# Shaping a minibinder against a Pucciniales glutaredoxin-like protein

Our starting design was an 84-residue minibinder that rested two helices against its target, a glutaredoxin-like protein from Pucciniales.

The target sequence: MSLGSTKAILINNLRPNLTLFTAPHCTLCNVFRTELLKLKDSSTYPYNQFQLSYYNIRDSSLEDHKLYRRAYQYDIPVLHLDGKELMRHRLDIKLLTQRLREWHQLAAKDTLGQSLYDSE

The starting binder: DEEEEEERERTDFLIIESFIENLLRVIRDARGGEEDPEEVREDVRRILRNMEELAENDDSSGRSRRFYRRAWRMLKRLARRILQ

Everything you will hear about structure and binding came from computational prediction, not measurement.

On binder helix 1, L14 and I15 leaned on the target's T27 and L28, D12 paired with target R90, and F19 met target H89. Binder N22, R25, V26 and D29 gathered around Y74 in a target loop. Helix 2 reached that same tyrosine, along with the target's R70, D75 and H89.

Each candidate was built on the current lead, the best design so far, and compared with it. Swaps always name binder residues, and were carried forward only where I say so.

## 1. R8->Y and N22->L

The R8->Y and N22->L changes were predicted to hurt binding badly, leaving no reliable placement for the binder. On helix 1, R8 had sat near the like-charged target R90, while N22 hydrogen-bonded to the backbone of target Y74. Leucine cannot make that bond, a possible cause, though the swaps came together.

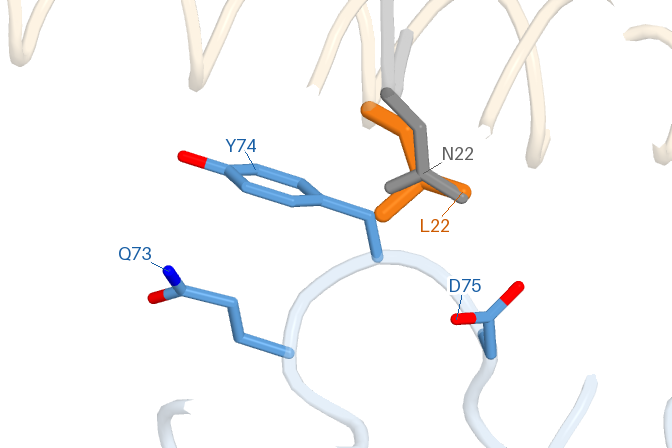
N22->L beside target Q73, Y74 and D75, with the old side chain gray, the new one orange and target residues blue. Throughout, dashed lines are the polar contacts of just the one model drawn; only those that persist from model to model count as bonds in the text.

## 2. T11->I and L14->I

Let's talk about T11->I and L14->I, which helped predicted binding. On helix 1, T11 had only grazed the target, whereas I11 settled against its V31 and E35. I14 kept the contact with target T27 and added L28. Elsewhere, binder S18 reached target L28, and binder N50 hydrogen-bonded to target H89.

Branched, greasy side chains probably suited this largely nonpolar patch, though neither swap earned the credit alone. This candidate became the current lead.

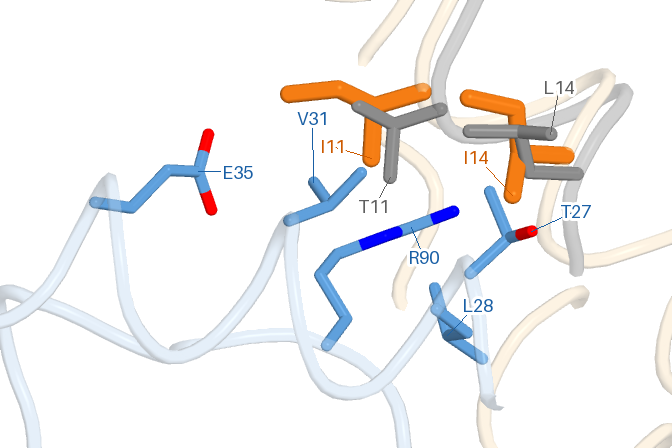
T11->I and L14->I with target T27, L28, V31, E35 and R90.

## 3. R25->Q and V26->F

With R25->Q and V26->F, the binder was predicted to bind far less tightly, and its position became uncertain. Both original helix 1 residues had touched target Y74, and R25 also hydrogen-bonded to the backbone of target Q73. Glutamine may have been too short, or phenylalanine too bulky.

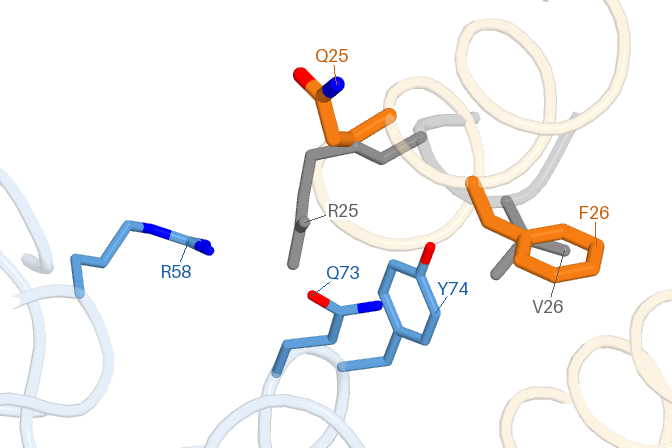
R25->Q and V26->F near target R58, Q73 and Y74.

## 4. D29->I and D43->M

For D29->I and D43->M, the predicted outcome was a large loss of affinity, with no trustworthy complex. D29 on helix 1 had hydrogen-bonded to target Y74, while D43 on helix 2 touched that tyrosine and formed a salt bridge with target R70. Nonpolar replacements could supply neither polar bond, which may explain the loss.

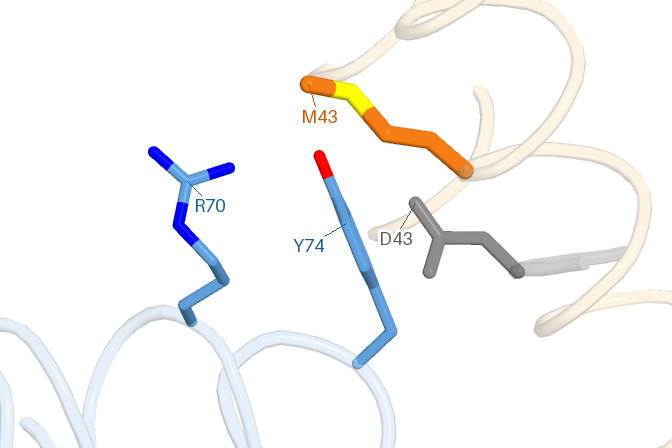
D43->M beside target R70 and Y74.

## 5. I14->A

The I14->A change hurt modelled binding severely. Alanine still touched the target's T27 and L28, but other contacts slipped: binder I15 left target R90, binder R25 lost its bond to target Q73, and binder R46 eased away from target D75. I would infer that bulk here helped seat the whole binder.

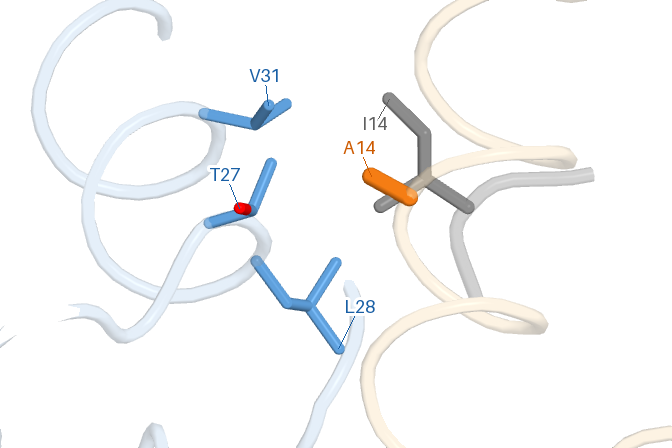
I14->A facing target T27, L28 and V31.

## 6. R8->T and N50->L

Now take R8->T and N50->L, which were predicted to weaken binding greatly and gave no dependable arrangement. Threonine removed a positive charge near target R90, seemingly a relief. On helix 2, however, leucine replaced an amide hydrogen-bonded to the target's D75 and H89. Greasy bulk may have suited that polar spot poorly, but the swaps were not separated.

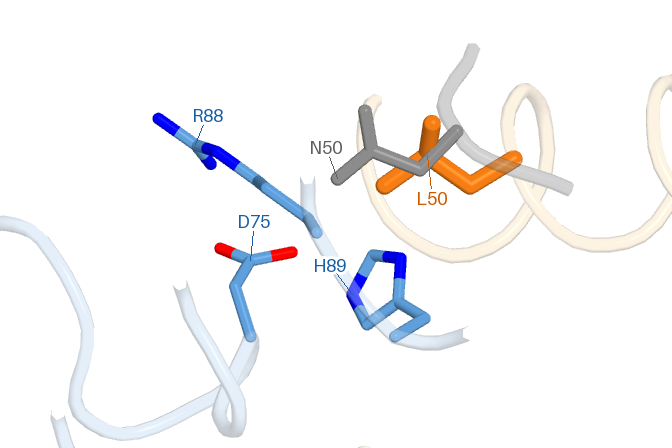
N50->L near target D75, R88 and H89.

## 7. S18->H

With S18->H, the binder was expected to bind about as tightly as before. Histidine kept this helix 1 position against target L28 and added a hydrogen bond to the backbone of target I76. Meanwhile, binder N50 lost its bond to target H89, so gain and loss may have cancelled. We kept serine.

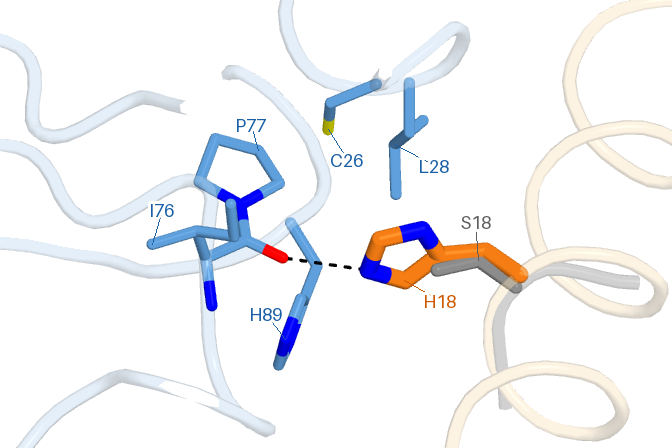
S18->H among target C26, L28, I76, P77 and H89.

## 8. I14->A and R46->F

For I14->A with R46->F, the prediction was a steep fall in affinity, without a credible bound position. R46 on helix 2 had formed a salt bridge with target D75, which phenylalanine cannot do. But the alanine had already been damaging alone, so we learned little about the phenylalanine.

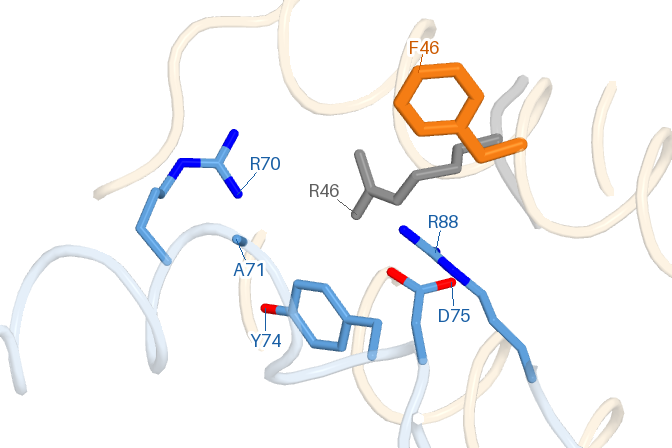
R46->F, laid onto the earlier design's pose, with target R70, A71, Y74, D75 and R88.

## 9. R46->E

The R46->E change was predicted to hurt binding sharply. Arginine had paired with target D75 despite sitting near the target's positive R70 and R88. Glutamate reversed the bargain, pairing with R88 but facing the negative D75. Binder D29 and N50 also lost their hydrogen bonds to target Y74 and H89, respectively. Complementing D75 apparently mattered more than satisfying the nearby arginines.

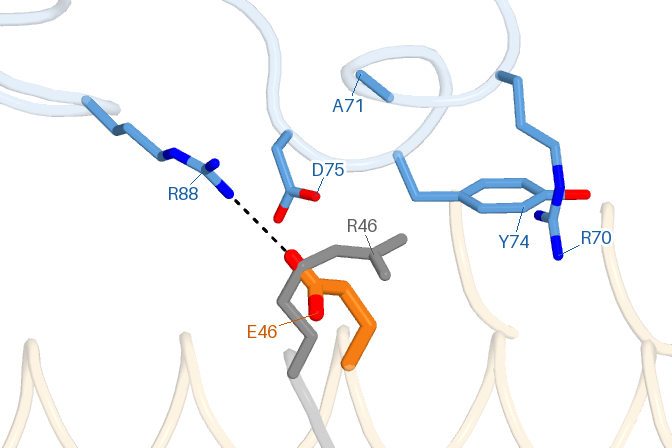
R46->E among target R70, A71, Y74, D75 and R88.

## 10. S18->Y and R46->N

Consider S18->Y and R46->N, which greatly weakened predicted binding. Tyrosine lay against the target's L28 and I76 and hydrogen-bonded to the I76 backbone, but asparagine made no lasting target contact. Binder E39 reached target R70, while binder N50 lost its bond to target H89. Losing the salt bridge to target D75 was a plausible cause, although tyrosine may have contributed.

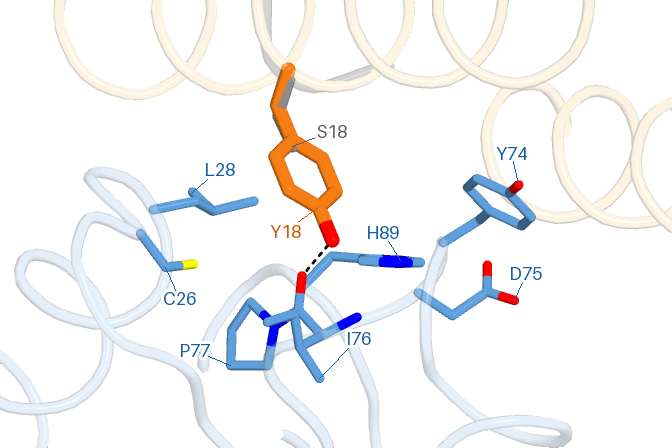
S18->Y with target C26, L28, Y74, D75, I76, P77 and H89.

## 11. L54->Y

With L54->Y, the binder was predicted to hold the target far less tightly, and could not be placed with confidence. Leucine on helix 2 had rested against target H89. A larger, rigid ring with a polar tip may not have fitted there.

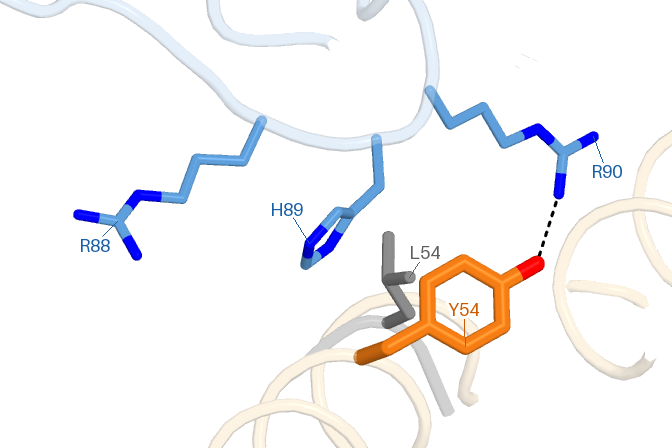
L54->Y near target R88, H89 and R90.

## 12. D29->S and I47->V

For D29->S and I47->V, the computed outcome was a large loss of affinity. Serine gave up the hydrogen bond to target Y74, while the smaller valine on helix 2 still touched that tyrosine. Binder E39 met target R70, but binder R46 and N50 loosened their contacts around target D75 and H89. Trimming both side chains may have left Y74 poorly enclosed.

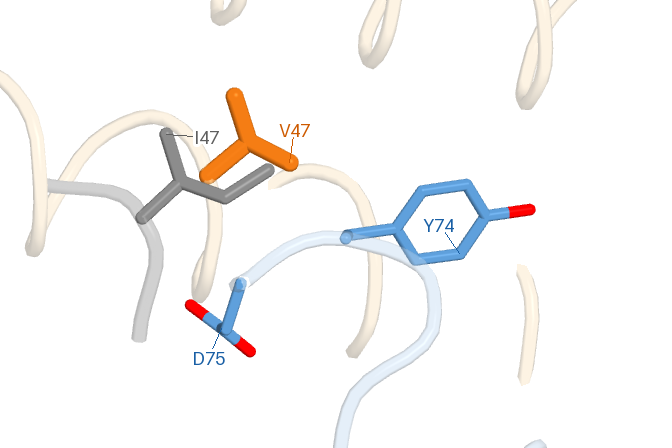
I47->V beside target Y74 and D75.

## 13. R8->V and I15->E

The R8->V and I15->E changes were predicted to damage binding heavily, and no convincing complex emerged. Valine removed the like charge near target R90. I15 had lain against the target's L28 and R90, so glutamate put a charge beside a leucine, which could be costly. Still, R8 never changed alone, so its share remained unknown.

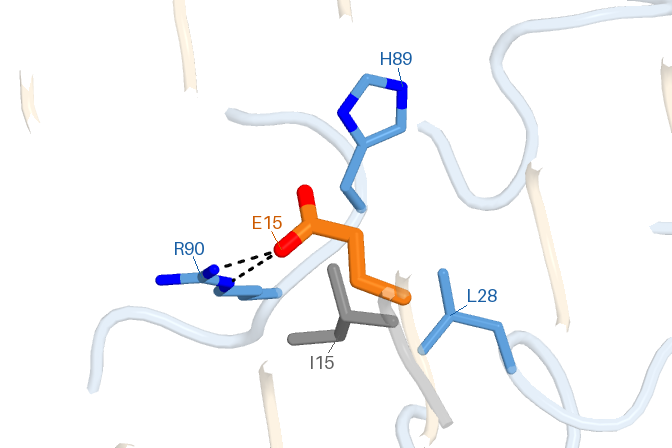
I15->E near target L28, H89 and R90.

## 14. N50->E

Let's turn to N50->E, which hurt predicted binding badly. Asparagine had hydrogen-bonded to the target's D75 and H89. With glutamate, the binder adopted a different pose, where this residue touched target L28 instead. Repulsion from D75 may have disfavored the original arrangement.

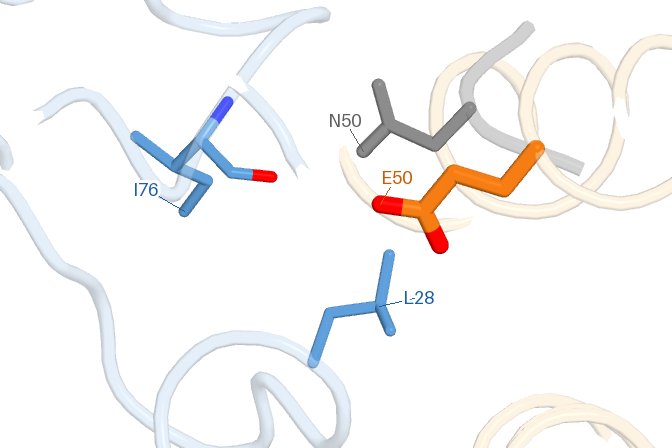
N50->E with target L28 and I76, the old binder laid onto the new pose.

## 15. R25->I

With R25->I, the binder was expected to bind less tightly. Isoleucine still touched target Y74 and removed the like charge near target R58, but it lost the hydrogen bond to the backbone of target Q73. Arginine's long polar reach seemed worth the repulsion.

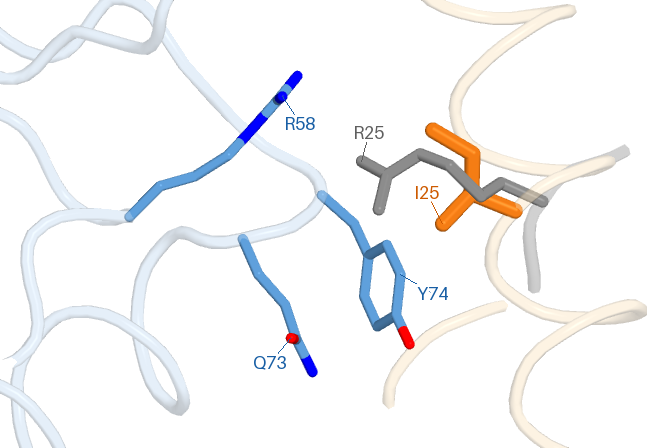
R25->I beside target R58, Q73 and Y74.

## 16. I11->R and F19->L

For I11->R and F19->L, the predicted outcome was a major loss of affinity, with the binding arrangement unresolved. On helix 1, I11 had covered the target's V31 and E35, and F19 had leaned on target H89. Placing a charge by the valine or removing the aromatic ring could each have been responsible.

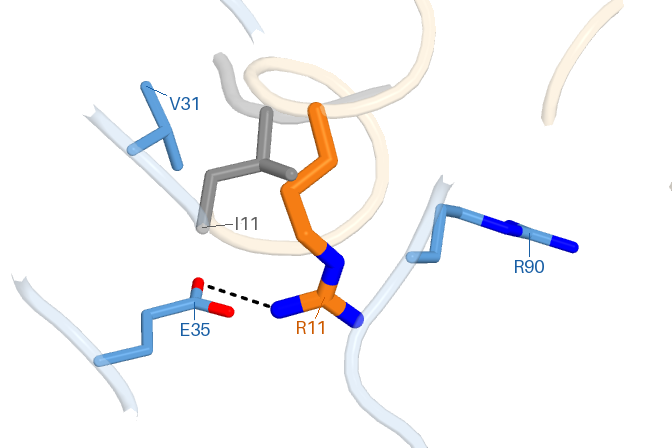
I11->R near target V31, E35 and R90.

## 17. E35->L

The E35->L change was predicted to help binding. This was the binder's own E35, a loop residue with no persistent target contact. Leucine reached target Y74, probably giving its ring more nonpolar cover. Binder E39 also came against target R70, and binder E42 formed a salt bridge with it, although binder N50 lost its bond to target H89. This candidate became the current lead.

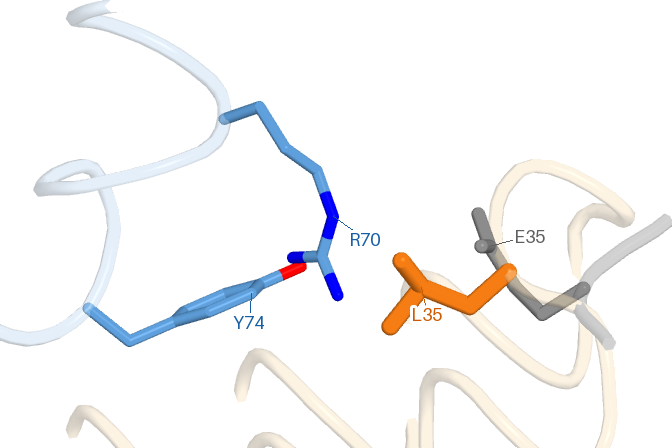
E35->L with target R70 and Y74.

## 18. N22->R

Let's look at N22->R, which greatly reduced predicted binding and left the binder's placement in doubt. Asparagine had nestled against target Y74 while hydrogen-bonding to its backbone. Arginine can donate hydrogen bonds but was probably too long. Together with the earlier leucine candidate, this suggested a need for a compact polar group.

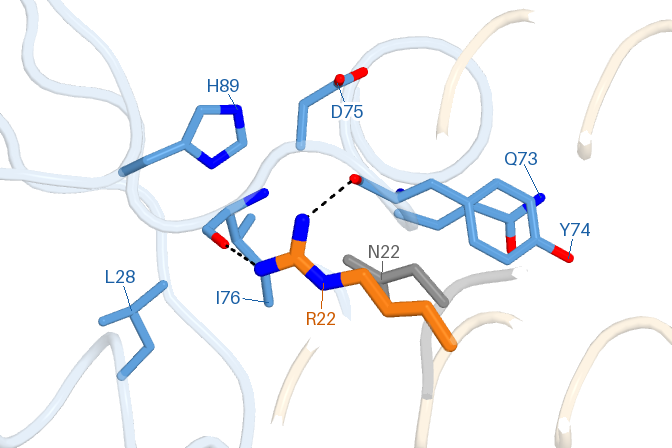
N22->R among target L28, Q73, Y74, D75, I76 and H89.

## 19. N50->S

With N50->S, the binder was predicted to bind about as tightly. Serine lost the hydrogen bond to target D75 and only brushed that residue and target H89, while binder I11 lost contact with target E35. The bond therefore seemed dispensable, and the earlier trouble here may have reflected what leucine and glutamate introduced. We kept asparagine.

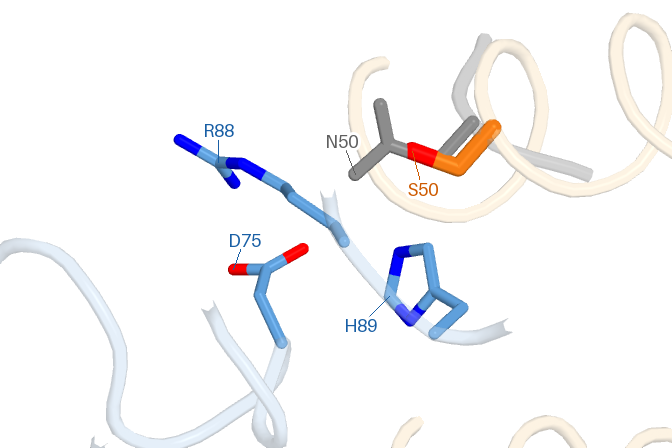
N50->S near target D75, R88 and H89.

## What this target wanted from a binder

The best design overall was candidate 17, carrying T11->I, L14->I and E35->L. It had a confidently modelled interface and far better predicted binding than the start.

Its sequence: DEEEEEERERIDFIIIESFIENLLRVIRDARGGELDPEEVREDVRRILRNMEELAENDDSSGRSRRFYRRAWRMLKRLARRILQ

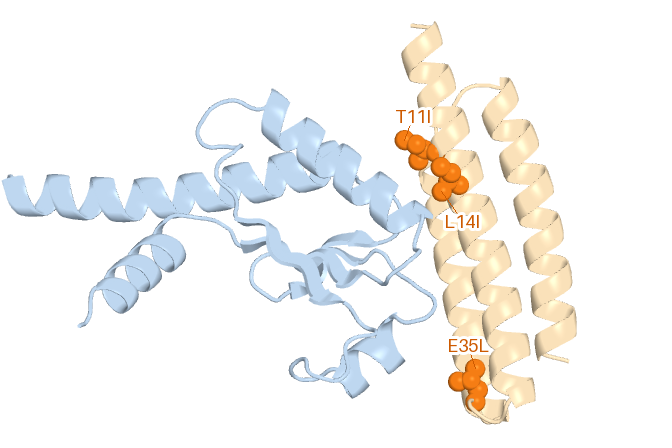
The final complex, with the target pale blue, the binder pale orange and side chains that differ from the start as orange spheres.

The predictions favored substantial nonpolar side chains at binder positions 11, 14 and 15, covering the target's T27, L28 and V31. They also favored enclosing target Y74 with binder V26, L35 and I47, while binder N22 and D29 hydrogen-bonded to it and R25 reached the neighboring backbone. Binder F19 and L54 covered target H89.

Around those contacts, the preferred design offered complementary charges: binder R46 for target D75, binder D12 for target R90, and binder E39, E42 and D43 for target R70. Binder position 18 tolerated serine or histidine, and position 50 took a small, neutral polar residue.

On the binder, the predictions argued against alanine at 14, arginine at 22, tyrosine at 54, and glutamate at 46 or 50. They also cautioned against removing an arginine merely because a like charge sat nearby, since it could be making a useful bond of its own.